Interviewer: The target is a helix-turn-helix transcriptional regulator from Marvinbryantia, and the sequence shown may be one domain of it: MILFHMQEIIRLYHTLPSCASLSIKIHILQILELFFQADCFLENTISSKEKDSQNKLKKVIEYIHENYAGPISLPDLAKICFMSPNYFCHYFKQEIGKPPIAFINEYRIQKACQILTDSELPVSQVALSVGFDNFSYFIRKFREYKNVTPTEYRSHL
The binder is a minibinder of 68 residues, which starts out as: PNSREVLEEVVRRVERLQRRYERFLRRHGGKPGYRRALRRWVRANMGRLIEILRLAEEYEELKRREAQ

Here is the predicted structure of the unmutated complex.
């Protein structure tokens, strides 16, 4: 992932600058490889692969939208695409720009915001209704995506 | 410039490129069409990355000379 390599270059500079020159160059070259892959991939994969990719992606997104309130596993999503779970994670990141778990959490938080706006349901019940079975985790993710707590979000309406 | 100054410039440019990439992710991440938007962003930023590589190579050369 492009961001990971940038973060590693910065980390190496701050921790082992005198010993890190080769490692820094390797990360730069890995970013360059990812740039070339992004530039060339769509040029070399013509319409039938694009249609297949969009069909698989559409089915996965539809499954998430229909099932977000309950458990979703990577093997279940991967089966929709006829992929192994590991390959599916790379496929999804490449197509959507974030991991499947992060996409699901973001969607659940968006739905939680809608419920917080549209009802007086207790915040703990909102978390359960959108598929979070750990309330502390829900609060952390909500804060991560919205920069406020669910209670604060509701009060600013 | 000495090797330390060149390395500092490499890192500064990586930090700026990282901030540009983070803004791109906030705008386009998790949306249909992400891959086409990424291609456009990569094309717009390829020159910045190539210059970072050139500076990293200059750093290695300067460090080698300073070790003599």
């Amino acid at each position: 992932m492009i961001l990971f390599h940038m973060q590693e270059i910065i980390r190496l500079y701050h921790t082992l600058p005198s010993c890190a020159s080769l490692s820094i160059k390797i990360h730069i070259l890995q970013i360059l490889e990812l740039f070339f892959q992004a530039d060339c991939f769509l040029e070399n994969t013509i319409s039938s692969k694009e249609k297949d990719s969009q069909n698989k992606l559409k089915k996965v997104i539809e499954y998430i939208h229909e099932n977000y309130a309950g458990p979703i596993s990577l093997p279940d999503l991967a089966k929709i695409c006829f992929m192994s779970p590991n390959y599916f994670c790379h496929y999804f990141k490449q197509e959507i720009g974030k991991p499947p778990i992060a996409f699901i959490n973001e969607y659940r938080i968006q739905k939680a915001c809608q419920i917080l706006t549209d009802s007086e349901l207790p915040v703990s019940q909102v978390a359960l209704s959108v598929g979070f079975d750990n309330f502390s985790y829900f609060i952390r993710k909500f804060r991560e995506y919205k920069n406020v707590t669910p209670t604060e979000y509701r009060s600013h309406l | 410039p000495n090797s330390r100054e060149v390395l500092e410039e490499v890192v500064r440019r990586v930090e700026r490129l990282q901030r540009r990439y983070e803004r791109f992710l906030r705008r386009h991440g998790g949306k249909p069409g992400y891959r086409r938007a990424l291609r456009r962003w990569v094309r717009a930023n390829m020159g910045r990355l190539i210059e970072i590589l050139r500076l990293a190579e200059e750093y290695e050369e300067l460090k080698r000379r300073e070790a003599q």
What kind of protein is the target, and where does the binder sit on it?

Designer: Proteins of this family bind DNA and control gene expression. The site is mostly a greasy helical surface. Near the target's start it offers Ile2, Leu3, Met6, Ile9, Ile10 and Tyr13; further along come Ile24, Ile28, Leu29, Ile31, Leu32, Phe35 and Phe36. Charged residues such as Lys25, Asp39 and Glu95 lie among or beside them. The binder lays two helices, joined by a short loop, across this surface. The structures and the binding effects described here are plausible, but all are computed predictions, not measurements.

Interviewer: Take the first variant: Glu8 to Met, Gln18 to Leu and Tyr59 to Arg. Does this trio favour binding or disfavour it?

Designer: It is predicted to disfavour it, by a large margin, so the parent sequence stays. In the parent, Glu8 lies against the target's Tyr13, Gln18 against Leu3 and Met6, and Tyr59 against Ser21. The model finds no dependable placement for the variant, so its new contacts can't be read. The three mutations came together, and none can be blamed alone.

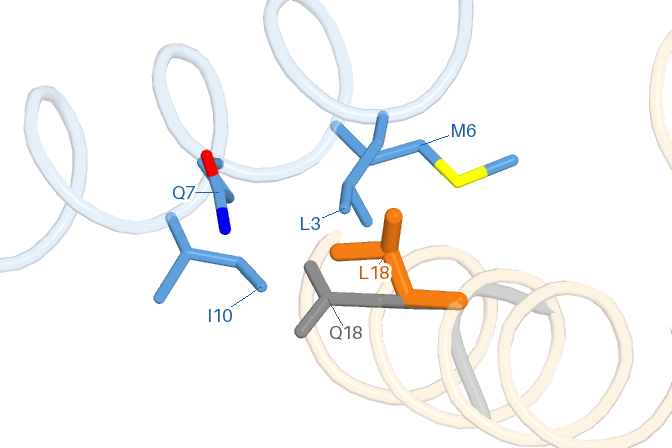
Gln18 to Leu on the binder, laid onto the earlier design's pose, near the target's Leu3, Met6, Gln7 and Ile10; the old side chain is gray, the new one orange and the target blue. Only one of the repeated predictions is pictured each time, with dashes for its possible hydrogen bonds; some don't hold up in repeat predictions, and the text doesn't count them.

Interviewer: Does the Val11 to Leu variant still hold onto the target as well as before?

Designer: No, it is predicted to hold on less well, and the parent stays. Val11, on the first helix, rests on the target's Tyr13. Leu11 keeps that contact and adds Ile10, while Lys63, far along the second helix, loses a side-chain hydrogen bond to the backbone of the target's Ser18. The local contacts look no poorer, so they don't explain the result.

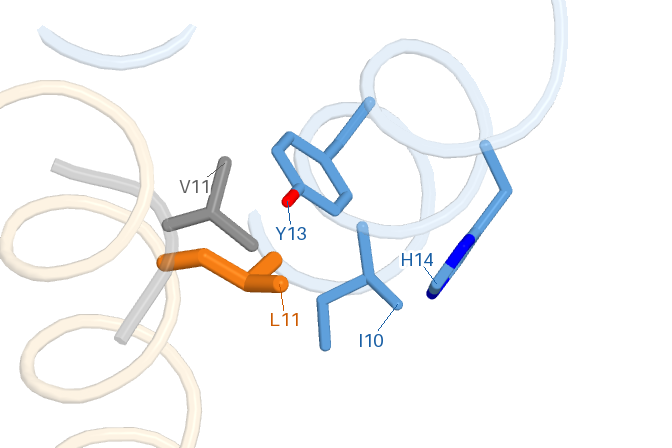
Val11 to Leu on the binder, with the target's Ile10, Tyr13 and His14.

Interviewer: What is the expected binding outcome of Asn45 to Ile?

Designer: Probably much diminished binding, so Asn45 stays. It sits on the second helix and only grazes the target's Phe35. A greasy isoleucine might seem suited to a phenylalanine, yet the model can't place this variant reliably. The contacts give no clear reason.

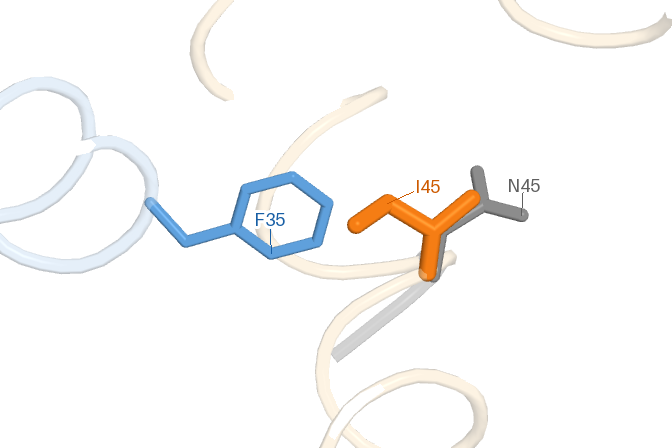
Asn45 to Ile on the binder, laid onto the earlier design's pose, beside the target's Phe35.

Interviewer: Is the variant with Val14 to Glu, Arg39 to Tyr and Glu60 to Gly likely to hurt the interaction?

Designer: Yes, the prediction is that it hurts it badly, and the parent is kept. Val14 nestles among the target's Met6, Ile9 and Ile10. Arg39 touches Asp39 and Leu42 and forms a salt bridge with Glu43, and Glu60 forms one with Lys25. The variant has no trustworthy pose. A charged glutamate in Val14's greasy surroundings is one plausible problem, but the mutations aren't separated.

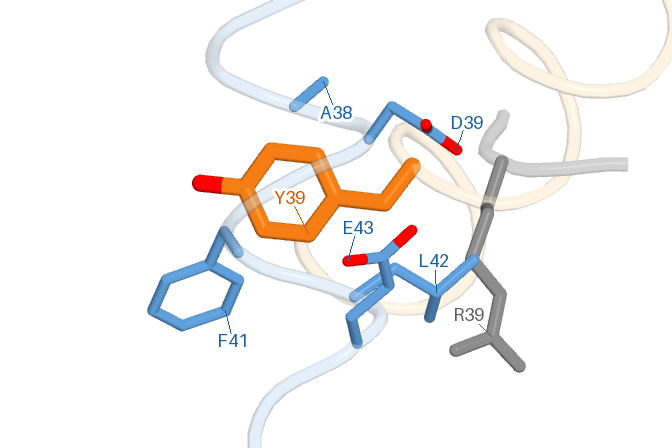
Arg39 to Tyr on the binder, with the target's Ala38, Asp39, Phe41, Leu42 and Glu43.

Interviewer: Next come Leu7 to Phe, Val42 to Tyr and Glu57 to Ser. Do they favour binding or disfavour it?

Designer: Together they are predicted to disfavour it strongly, so none is carried forward. Leu7 covers the target's Tyr13, Val42 covers Phe35, and Glu57 comes only marginally close to Lys25. Again the modelled placement is too uncertain to interpret. Two of the new side chains are bulkier and may crowd the interface, but the culprit can't be singled out.

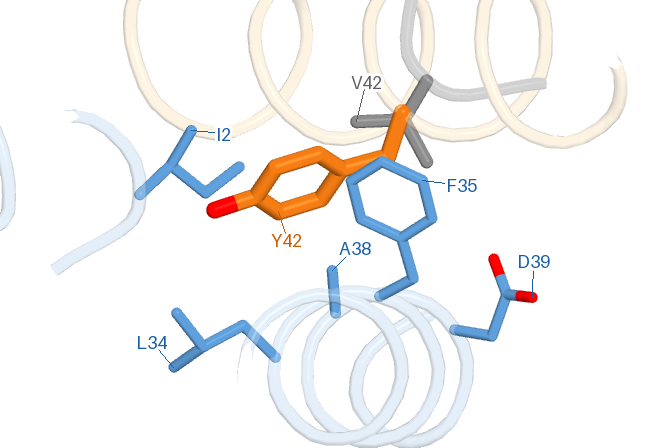
Val42 to Tyr on the binder, with the target's Ile2, Leu34, Phe35, Ala38 and Asp39.

Interviewer: Does the Ile52 to Phe variant hold onto the target as well as the parent sequence does?

Designer: No, far less well by prediction, and Ile52 remains. It lies on the second helix against the target's Ile28. No reliable pose emerges with phenylalanine. Since this is a single mutation, the larger aromatic ring is a likely misfit there.

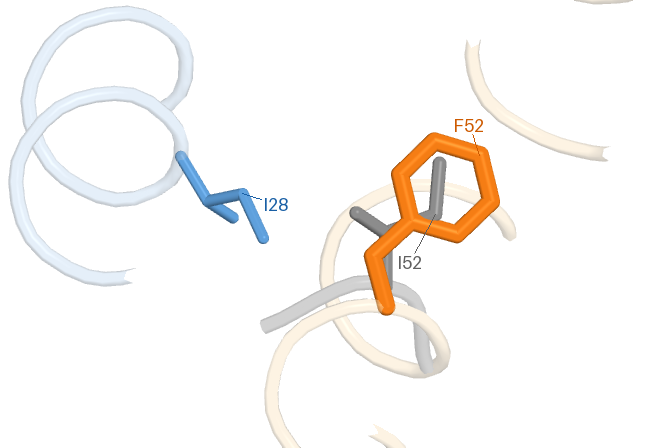
Ile52 to Phe on the binder, beside the target's Ile28.

Interviewer: What is the expected binding outcome of Gly29 to Ala?

Designer: Probably improved binding, so Ala29 joins the parent sequence. Position 29 is in the loop between the helices. Glycine only brushes the target's Ile96; alanine makes similarly light contact with Ile96, Gly97 and Lys98. Elsewhere, Glu22 now reaches the target's Leu3. The small methyl group may help by adding a little surface without crowding.

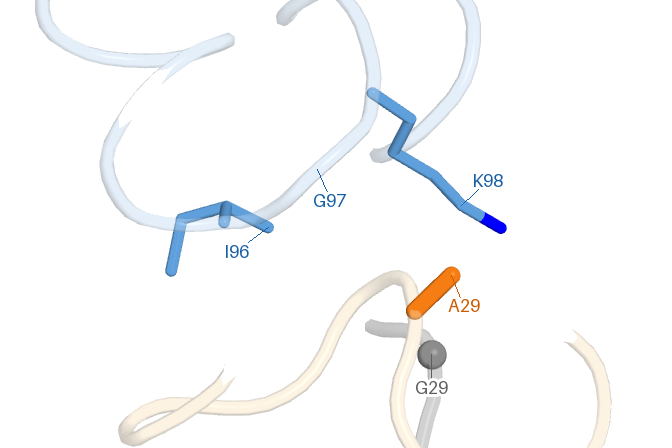
Gly29 to Ala on the binder, with the target's Ile96, Gly97 and Lys98.

Interviewer: Is Val10 to Tyr likely to hurt the interaction with the target?

Designer: Yes, it is expected to hurt it severely, and Val10 stays. Valine sits on the first helix, just grazing the target's Ile24 and Ile28. With tyrosine, the model settles on no dependable arrangement. The likely reason is size: the new side chain is much larger than the old.

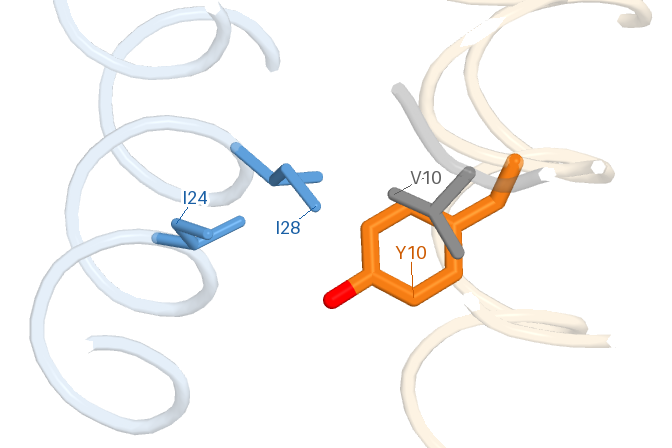
Val10 to Tyr on the binder, with the target's Ile24 and Ile28.

Interviewer: Does Tyr34 to Arg favour binding or disfavour it?

Designer: It is predicted to disfavour it, and Tyr34 is kept. At the start of the second helix, Tyr34 lies over the target's Glu95, Ile96 and Gly97. Arg34 makes no lasting contact. Nearby, Gly30 loses its backbone-to-backbone hydrogen bond with Ile96, and Arg35 loses its salt bridge with Glu95. Arginine probably can't replace the broad aromatic contact.

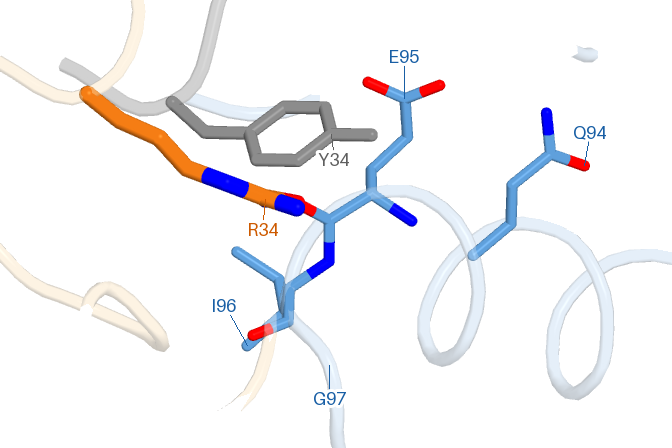
Tyr34 to Arg on the binder, with the target's Gln94, Glu95, Ile96 and Gly97.

Interviewer: Does the Glu15 to Trp variant still hold on as well as before?

Designer: No, less well by prediction, so Glu15 remains. Both side chains, on the first helix, rest on the target's Ile10. Tryptophan is far bulkier yet gains no new partner, and the contacts alone don't show why it does worse.

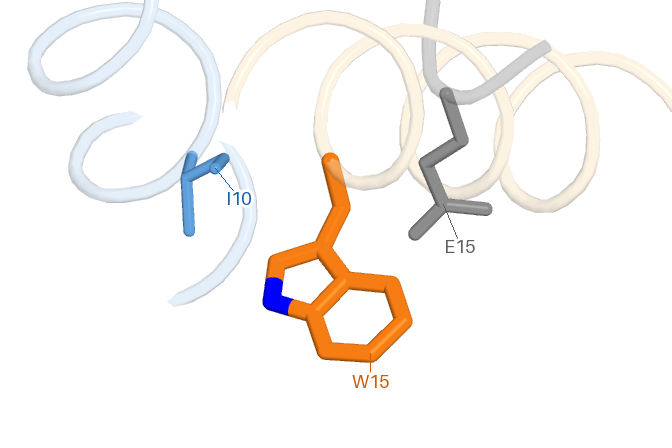
Glu15 to Trp on the binder, beside the target's Ile10.

Interviewer: What is the expected binding outcome of combining Val11 to Ile, Leu38 to Tyr and Ala56 to His?

Designer: Probably improved binding, and all three enter the parent sequence. Ile11 keeps Val11's contact with the target's Tyr13. Tyr38 keeps Leu38's contact with Ala38 and adds Ile2. Ala56 only skims Ile28, whereas His56 lies against Ser21, Ile24, Lys25 and Ile28, and its side chain hydrogen-bonds to the backbone of Ser21. Some contacts made by Glu8, Tyr21 and Arg43 disappear. The histidine adds most of the new contact, but the gain belongs to the set.

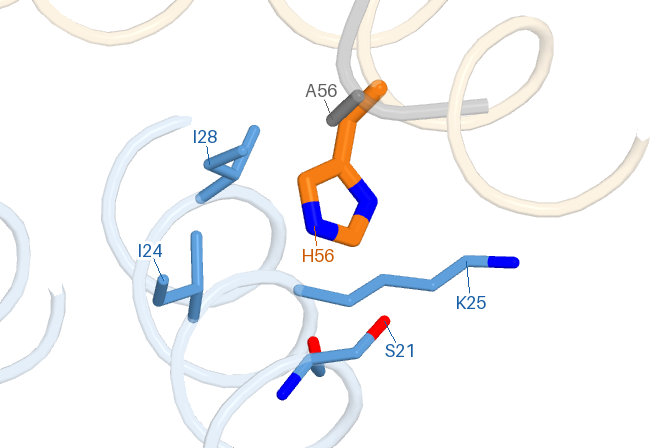
Ala56 to His on the binder, with the target's Ser21, Ile24, Lys25 and Ile28.

Interviewer: Is Lys63 to Asn likely to hurt the interaction?

Designer: No, the interaction is predicted to stay about the same, so the parent is unchanged. Lys63, near the end of the second helix, hydrogen-bonds through its side chain to the backbone of the target's Ser18. The shorter Asn63 makes no steady contact. That bond apparently contributes little.

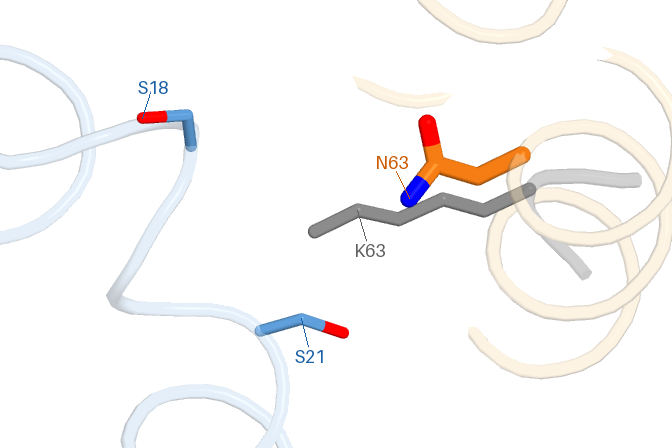
Lys63 to Asn on the binder, with the target's Ser18 and Ser21.

Interviewer: Does Pro1 to Met favour binding or disfavour it?

Designer: Neither, according to the prediction, and Pro1 stays. The binder's first residue has no steady contact with the target as proline or as methionine, which fits the flat result. Arg39 loses its touch on the target's Leu42, with no visible cost.

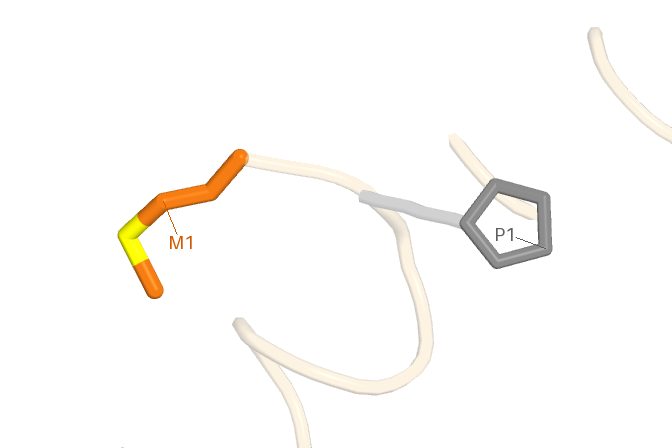
Pro1 to Met on the binder, the old binder laid onto the new pose, with no target residue close enough to be drawn.

Interviewer: Does the Val10 to Asn variant hold onto the target as well as before?

Designer: Yes, and better, by prediction, so Asn10 is carried forward. In the current parent, Val10 has no steady contact. Asn10 lies against the target's Tyr13 and hydrogen-bonds with it. His56 also gains a hydrogen bond to Tyr13, and Leu7 reaches Leu16. Lys63 loses its bond to Ser18. Asparagine's polarity probably matters, since valine's side chain can't hydrogen-bond.

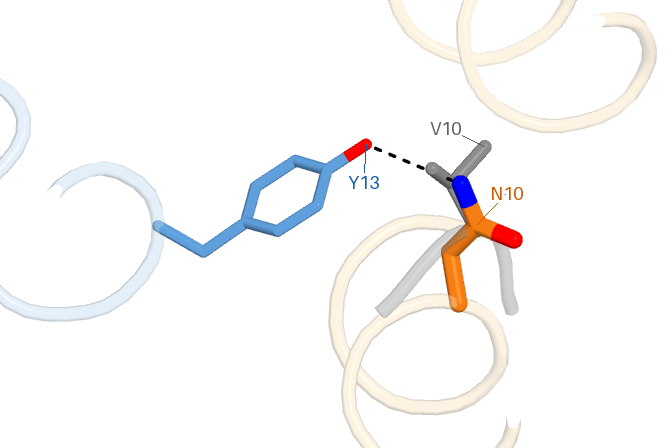
Val10 to Asn on the binder, beside the target's Tyr13.

Interviewer: What is the expected binding outcome of Arg43 to Met?

Designer: Probably unchanged binding, so Arg43 is retained. On the second helix, Arg43 forms a salt bridge with the target's Asp39. Uncharged Met43 can't, and finds no steady contact of its own. Pro32 and Arg36 pick up contacts with Ile61 and Ile46, which may offset the loss.

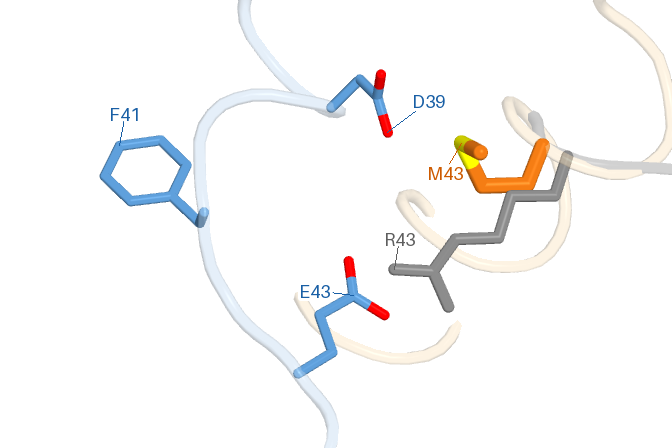
Arg43 to Met on the binder, with the target's Asp39, Phe41 and Glu43.

Interviewer: Is the variant with Asn10 to Val, Ile11 to Val and Glu22 to Arg likely to hurt the interaction?

Designer: Yes, it is predicted to hurt it, and the parent stays. Val10 gives up the contact and hydrogen bond with the target's Tyr13, and only grazes Ile28. Val11 keeps Tyr13 but loses His14, while Arg22 still touches Leu3 as Glu22 did. His56 also loses its hydrogen bond to Tyr13. Losing Asn10's polar group is a plausible part of the cause, though the three changes aren't separated.

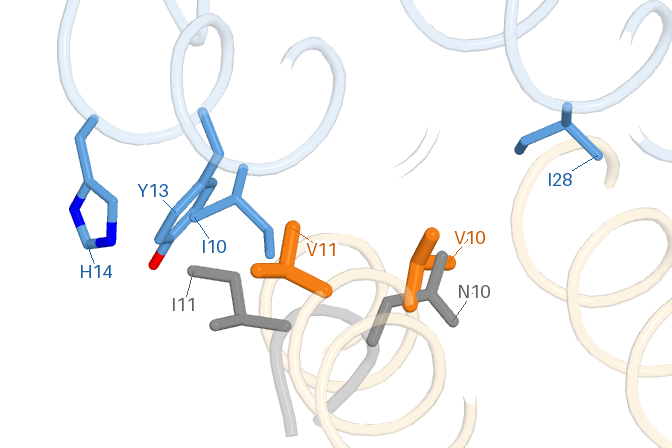
Asn10 to Val and Ile11 to Val on the binder, with the target's Ile10, Tyr13, His14 and Ile28.

Interviewer: Where does that leave the best design?

Designer: It is the parent sequence carrying Asn10, Ile11, Ala29, Tyr38 and His56, and it is predicted to bind far better than the starting design: PNSREVLEENIRRVERLQRRYERFLRRHAGKPGYRRAYRRWVRANMGRLIEILRLHEEYEELKRREAQ

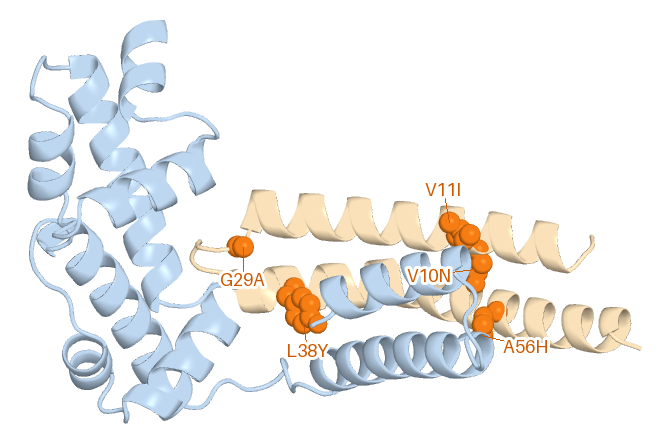
The whole final complex, with the target in pale blue, the binder in pale orange and the side chains that differ from the start as orange spheres.

Interviewer: So what does this target want from a binder?

Designer: The predictions favor greasy side chains that fit its helical surface. On the first helix, Leu7, Val14 and Leu17 cover Tyr13, Met6 and their neighbours. On the second, Trp41, Val42, Met46, Leu49, Ile52 and Leu53 run along Phe35, Leu32 and Ile28. Size matters: phenylalanine at 52 is strongly disfavoured.

Around Tyr13, a modest polar side chain does best at position 10: asparagine beats valine, and tyrosine fares very badly. At 11, leucine is worse than valine; isoleucine is in the best design, but its own share is unproven. The same doubt covers Tyr38 and His56, which arrived with it, though His56 makes many contacts.

At the loop end, the predictions favor alanine over glycine at 29 and an aromatic, not arginine, at 34. They also favor keeping Glu15 over tryptophan and Asn45 over isoleucine, so extra bulk or grease isn't automatically useful. Positions 1, 43 and 63 tolerate the swaps tried, even where a salt bridge or hydrogen bond is lost. A charge in the greasy centre, as with glutamate at 14, is best avoided, though that mutation was only seen alongside others.